# Shaping a helical minibinder against a DUF4440 protein

A phenylalanine sits on one strand of a DUF4440 domain-containing protein from Actinomycetes, offering a binder an aromatic surface with tyrosines and acidic side chains nearby. Here a 93-residue helical minibinder is varied against that site, and each mutant is compared with the best design so far, the current lead. All structures and outcomes are computed predictions, untested by experiment.

Target sequence: MADEAGAHPESQGRDHESDHARLTAAAADWAAAIVSDDSERIARFMADDWVMVSATGVSSREQFLSYVRSGDLTHSAMDLVGPPRIRVYGDTAVFTGRVTNTAHYRGSRFDADEWTTDVFMRRDGRWLCVLSHITAAAPD

Starting binder: MTVQELVALMSEIGRRQAAGGYSEEAERRLLEEFREASAEFKKDPVLASLFARSFPHNVREAVAELPPGAAAVVRRLFRLLRRELFRAFERAQ

Modelled complex:
């Protein structure tokens, strides 16, 4: 068996499955952190330069975390609907899923159903989100 | 006023207009109420973003139990709200 040419075929498949599992766990843990309303826990999943892009433009990491920290913004639910689509490109990954959530802000409740793409980058052995991009899911 | 209270008001107005026919005066009055409420939204990009993100869901829920005439009025009012929010947010950028 040629060792150089025989790079672990089984481990190569497991490497992709391991990243798939790690990204799935990171997304689930991040959603749980958001529902906990713990800004420090939430921040651990977000790169320093994270932004969210939506129909209203680009919003920053510190803006989001400051509203959580103040208590002005809370989430009572955040759920992945169905399986995500995950593609790994070395130290970058694209995680796309349909996510429902319930947010509360300044006395108002907001229910959203969105196609969300999170771009993750591996930094110091951890997957951190650098960009979230959302679009509203079609009715029905 | 909360978003839920505004939606409930719009639904009630939609029912009244469908029952009594279309009224330019009632529409103008509702647009004035929207403009007052949306002024707060343009000062707060998080509020505008959350409202815009929940907009398709909010519209579907608001009209689910309405007769077609009332539903049509409410859908039109929601489109105007969305337009005003995007214009206010665009100007703030």
């Amino acid at each position: 068996m040629a060792d150089e040419a025989g790079a672990h075929p089984e481990s190569q498949g497991r490497d992709h499955e391991s990243d798939h599992a790690r990204l799935t766990a990171a997304a689930a843990d991040w959603a749980a952190a958001i529902v906990s309303d713990d800004s420090e826990r939430i921040a651990r999943f977000m790169a320093d330069d994270w932004v969210m892009v939506s129909a209203t433009g680009v919003s920053s990491r510190e803006q989001f975390l400051s509203y959580v920290r103040s208590g002005d913004l809370t989430h009572s639910a955040m759920d992945l609907v169905g399986p995500p689509r995950i593609r790994v490109y070395g130290d970058t990954a694209v995680f796309t899923g349909r996510v429902t959530n319930t947010a509360h802000y300044r006395g108002s409740r907001f229910d959203a159903d969105e196609w969300t793409t999170d771009v993750f980058m591996r930094r110091d052995g951890r997957w951190l989100c650098v960009l979230s991009h959302i679009t509203a899911a079609a009715p029905d | 006023m909360t978003v839920q209270e505004l939606v409930a008001l719009m639904s009630e107005i939609g029912r009244r207009q469908a029952a009594g026919g279309y009224s330019e005066e009632a529409e103008r009055r509702l647009l004035e109420e929207f403009r007052e409420a949306s002024a707060e939204f343009k000062k707060d990009p998080v509020l505008a973003s959350l409202f815009a993100r929940s907009f398709p869901h909010n519209v579907r829920e608001a009209v689910a139990e309405l007769p077609p005439g009332a539903a049509a009025v409410v859908r039109r009012l929601f489109r105007l709200l969305r337009r005003e929010l995007f214009r206010a947010f665009e100007r703030a950028q």

## Helix 3 and the target's strands

P56R with L85F versus the starting design: the predicted advantage goes to the mutant. In binder helix 3, P56 only grazes target A136, whereas arginine rests against it and hydrogen-bonds to the A137 backbone. Binder position 85, in helix 4, has no stable contact either way. The credit cannot be divided, and both substitutions are kept.

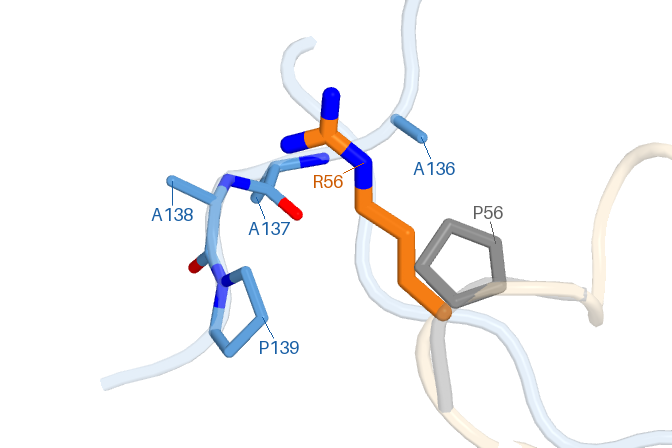
P56R beside target A136 to P139, with the old side chain gray, the new one orange and target residues blue. In every panel, a dashed line is a polar contact in that particular model; a bond that most other predictions lack is treated as absent in the text.

For L50R, F51W and R56G together, predicted affinity improves over the current lead. R50 trades target Y105 for A103 and a hydrogen bond to H75, while staying against F110. W51 meets target F110 more fully than phenylalanine does, and G56 gives up the arginine's contacts, which therefore seem dispensable. All three carry forward, their separate effects unknown.

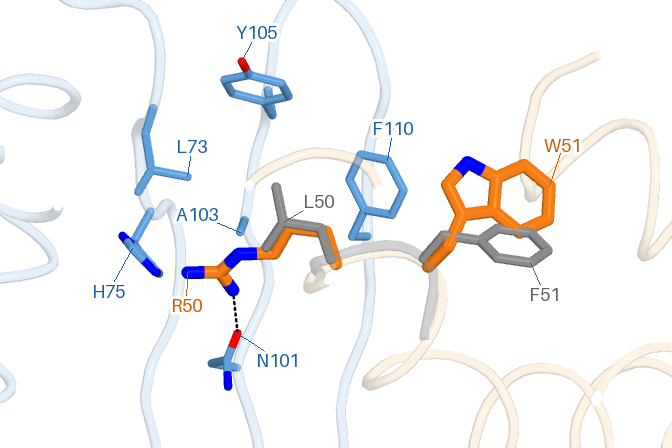
L50R and F51W among target H75, A103, Y105 and F110.

When H57Y is modeled, the complex is stabilized, and the mutant becomes the current lead. Histidine touches target D111, while tyrosine lies along D111, A112 and D113. The longer side chain probably helps by covering more of the strand.

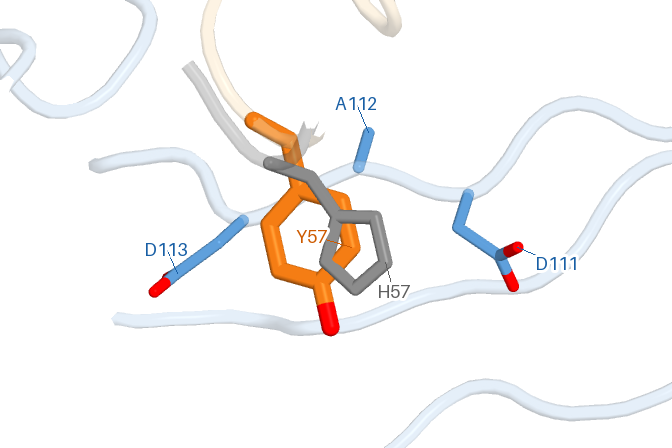
H57Y alongside target D111, A112 and D113.

## The aromatic patch

V46L with F78L versus the current lead is a tie in predicted binding, and neither is kept. Early in helix 3, L46 retains target Y67 and Y105 and adds L73, with no evident net benefit. Binder position 78 makes no lasting target contact in either form.

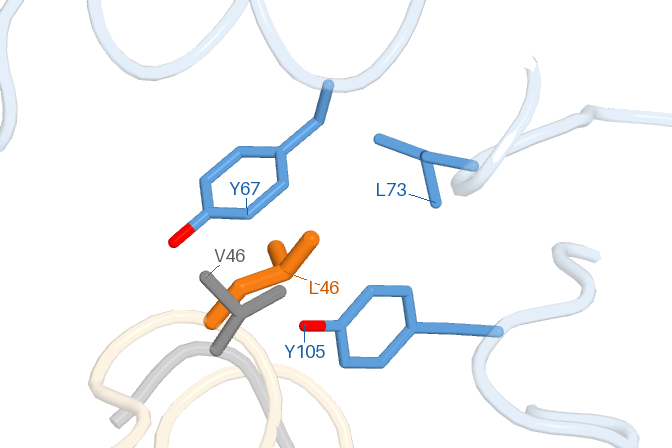
V46L near target Y67, L73 and Y105.

With R50L and S54Y, predicted affinity declines. L50 returns from target H75 and A103 to Y105. Binder Y54 touches target F110 and D111 but lacks the serine's hydrogen bond to the D111 backbone. The binder shifts, bringing its F41 onto the aromatic patch while its V3 and Q4 lose their contacts. Tyrosine may be too bulky here, though the pair does not isolate it.

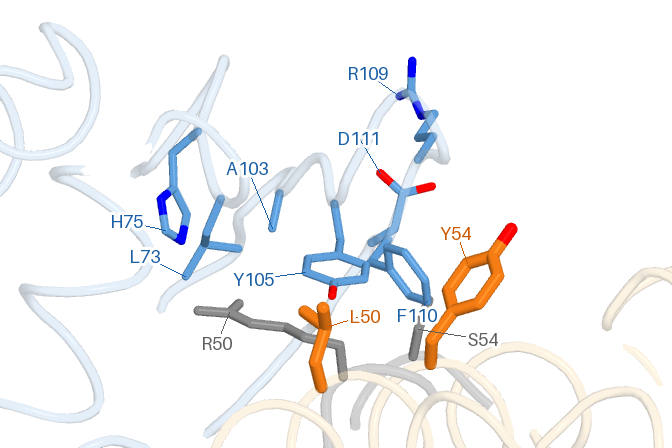
R50L and S54Y with target H75, Y105, F110 and D111.

When D44W is modeled, the complex is strongly destabilized. The aspartate, in the loop before binder helix 3, hydrogen-bonds to target Y105 and forms a salt bridge with R106. The mutant cannot be placed reliably, so its contacts are unknown, but both lost charge and added bulk are plausible causes.

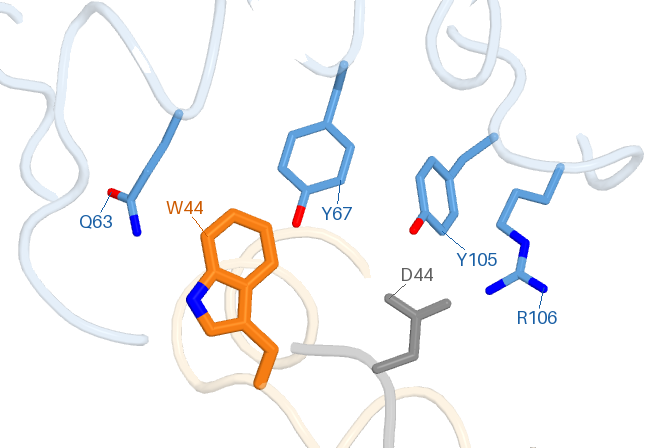
D44W laid onto the earlier design's pose, near target Q63, Y67, Y105 and R106.

## Polar contacts around the patch

R60P versus the current lead: predicted binding favors the lead. Binder R60 forms a salt bridge with target D113 and touches P139, despite the nearby positive charge of R98. Proline keeps only the P139 contact and, lacking a backbone amide hydrogen, may also distort helix 3.

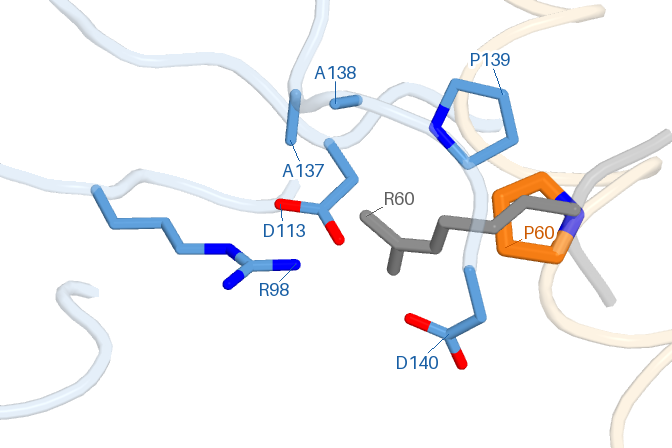
R60P with target R98, D113 and P139.

For Q4L with R53H, predicted affinity falls far below the current lead. In helix 1, leucine loses the glutamine's hydrogen bond to the target R109 backbone. H53 replaces a salt bridge to target E114 with a hydrogen bond, keeps I134 and adds T135 and A136, while binder R50 leaves target A103. The wider contact apparently cannot make up for these losses.

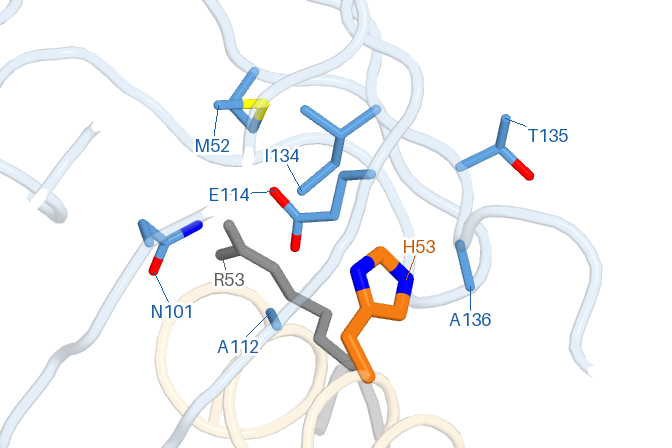
R53H with target E114, I134, T135 and A136.

When V63P and R75Q are modeled, the complex is destabilized. In helix 4, Q75 loses the arginine's salt bridge to target D140. Binder position 63 has no steady partner on the target, but proline could disturb helix 3, so either substitution may be responsible.

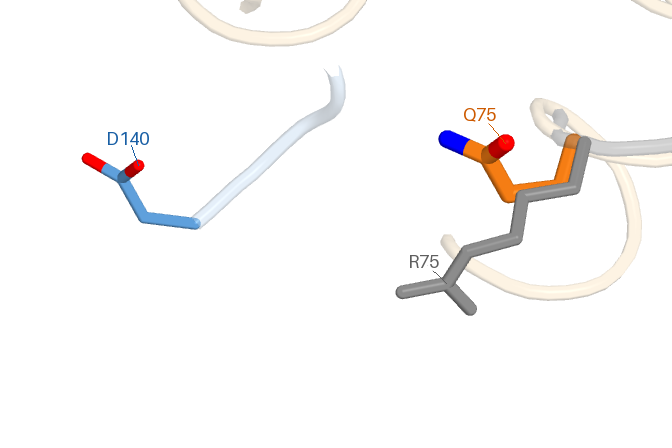
R75Q beside target D140.

D44Y, S54R and Q93H versus the current lead: the lead has a large predicted advantage. The binder docks differently, with Y44 against target Q63, F64 and Y67 instead of Y105 and R106. Binder R54 bonds to the backbone of target R109 rather than D111 and leaves F110, while terminal H93 loses a faint touch on target T56. Large side chains at binder positions 44 and 54 may not fit the earlier arrangement.

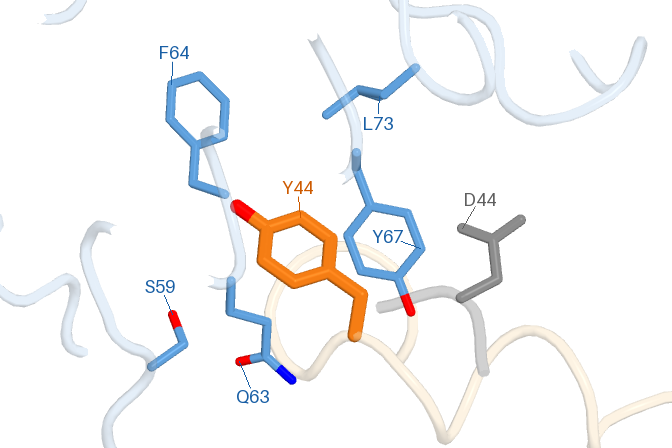
D44Y near target Q63, F64 and Y67, with the old binder laid onto the new pose.

## The central helix and its flanks

With E32A and R50L, predicted affinity is about level with the current lead, which stays. Position 32, in binder helix 2, has no steady target contact. L50 exchanges target H75 and A103 for Y105, and binder F85 settles against target T56. Leucine's nonpolar contact seems worth about as much as arginine's more polar arrangement.

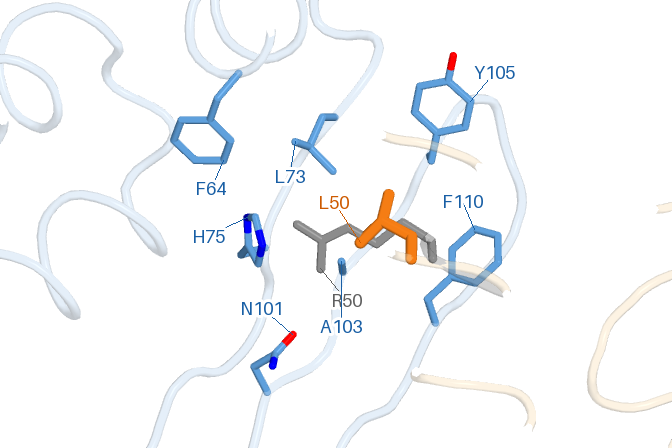
R50L among target H75, A103, Y105 and F110.

When Q4Y and R60L are modeled, the complex is destabilized. Y4 hydrogen-bonds to the backbone and side chain of target D111 in place of the R109 backbone. L60 keeps target P139 but loses the D113 salt bridge. Leucine suits a helix, so this loss, shared with R60P, hints that charge matters, although Q4Y may contribute.

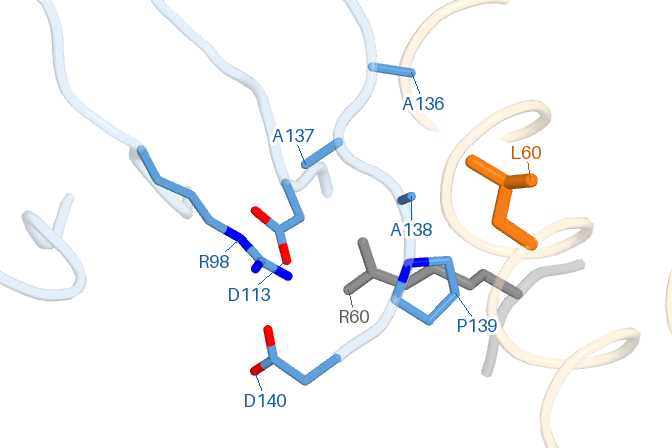
R60L with target R98, D113 and P139.

N58F with R75P versus the current lead: predicted binding heavily favors the lead. F58 makes fuller contact with target D111 than asparagine does, putting a nonpolar ring beside an acid. P75 loses the salt bridge to target D140 and may kink helix 4. Binder Q4 also loses its bond to target R109, leaving several possible causes.

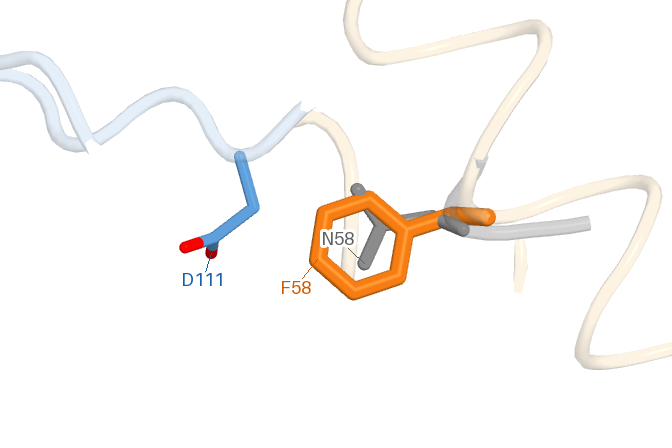
N58F beside target D111.

For R50L with A52L, predicted affinity improves, and both enter the current lead. L50 again lies against target Y105 and F110, and binder F85 again reaches target T56. L52 brushes target A55 as well as T56. Since R50L only tied when paired with E32A, A52L is the likelier source of the gain, though its light contacts explain little.

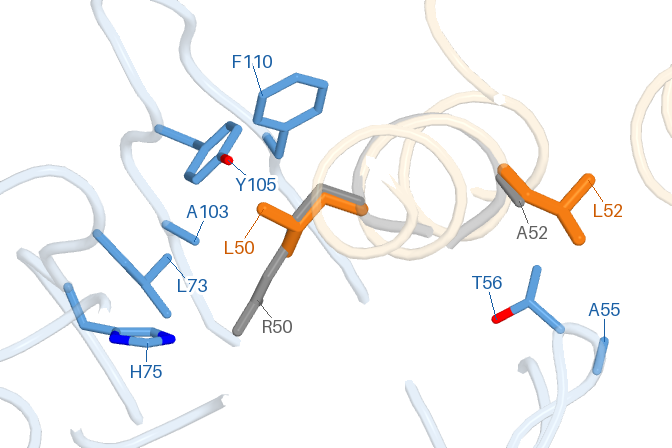
R50L and A52L with target A55, T56, Y105 and F110.

When Y57M is modeled, the complex is about as stable as before, so tyrosine stays. Methionine spans the same target residues, D111 to D113, suggesting that reach matters more than an aromatic ring. Elsewhere, binder E40 replaces D44 as the partner of target Y105 and R106.

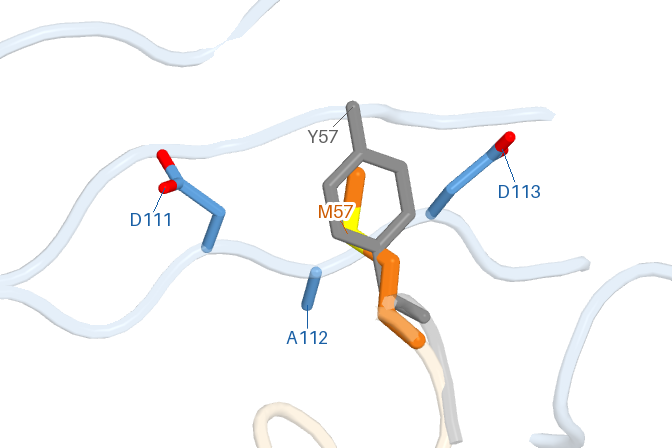
Y57M alongside target D111, A112 and D113.

W51F versus the current lead: the predicted advantage goes to the mutant, which is kept. Phenylalanine only skims target F110, where tryptophan sits against it, and binder E40 again takes over target Y105 and R106 from binder D44. That exchange also accompanies the Y57M tie, so the contacts do not clearly explain the gain.

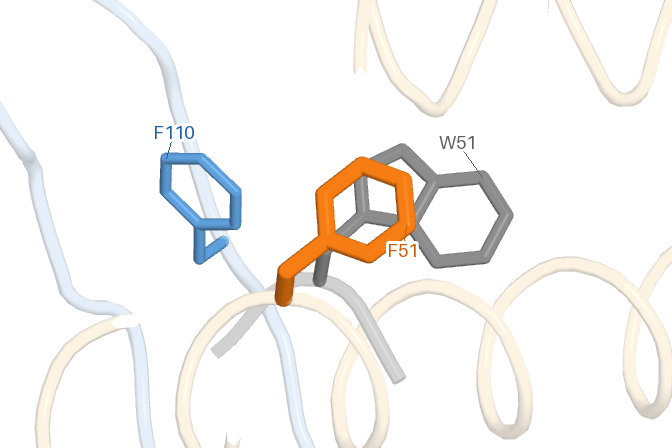
W51F beside target F110.

With Q4M, predicted affinity declines, and glutamine stays. Methionine loses the hydrogen bond to the target R109 backbone and finds no stable replacement, while target Y105 and R106 pass back to binder D44. This lone substitution supports a role for the glutamine's bond, consistent with the mutants containing Q4L and Q4Y.

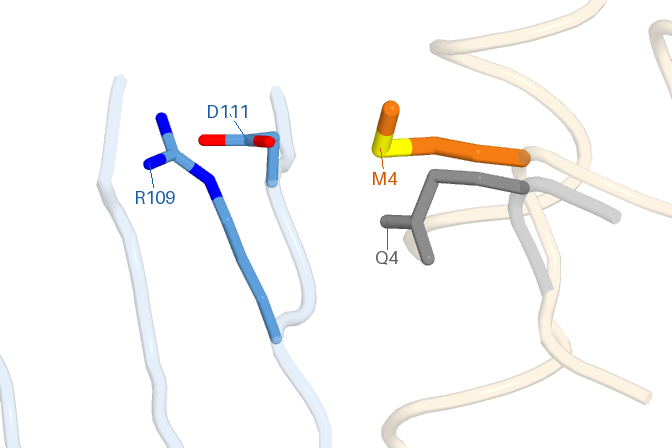
Q4M near target R109 and D111.

## The whole interface

The best design is the lead that results from W51F. It differs from the start by A52L, P56G, H57Y and L85F, and is predicted to bind far better, with a confidently modeled interface.

Final binder: MTVQELVALMSEIGRRQAAGGYSEEAERRLLEEFREASAEFKKDPVLASLFLRSFGYNVREAVAELPPGAAAVVRRLFRLLRREFFRAFERAQ

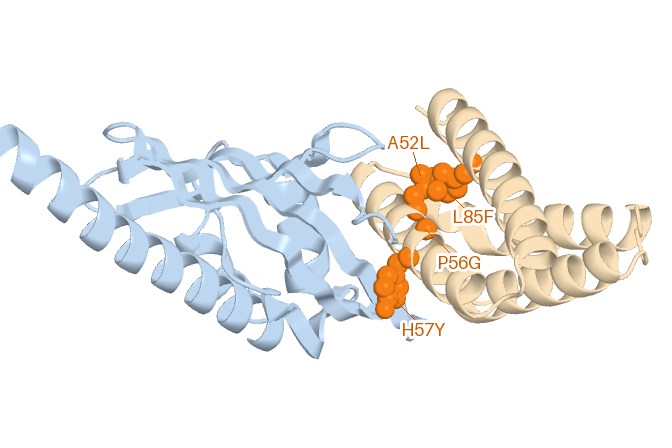
The final complex, with the target pale blue, the binder pale orange and side chains that differ from the start as orange spheres.

The predictions favor a binder that covers target Y67, Y105 and F110 with nonpolar side chains, here F41, V46, L47 and L50, although arginine also serves at 50. Binder F86 and F89 cover the target loop around T56. Along helix 3, the models prefer phenylalanine to tryptophan at 51, probably leucine at 52, a small hydrogen-bonding serine at 54, and a long side chain such as tyrosine or methionine at 57.

Around this core, they favor matched polar partners: binder Q4 for the target R109 backbone, binder R53 and R60 for target E114 and D113, and an acid at binder 40 or 44 for target Y105 and R106. They argue against removing these partners, placing bulky residues at 44 or 54, or introducing proline into helices 3 and 4, though much of that evidence comes from combined substitutions.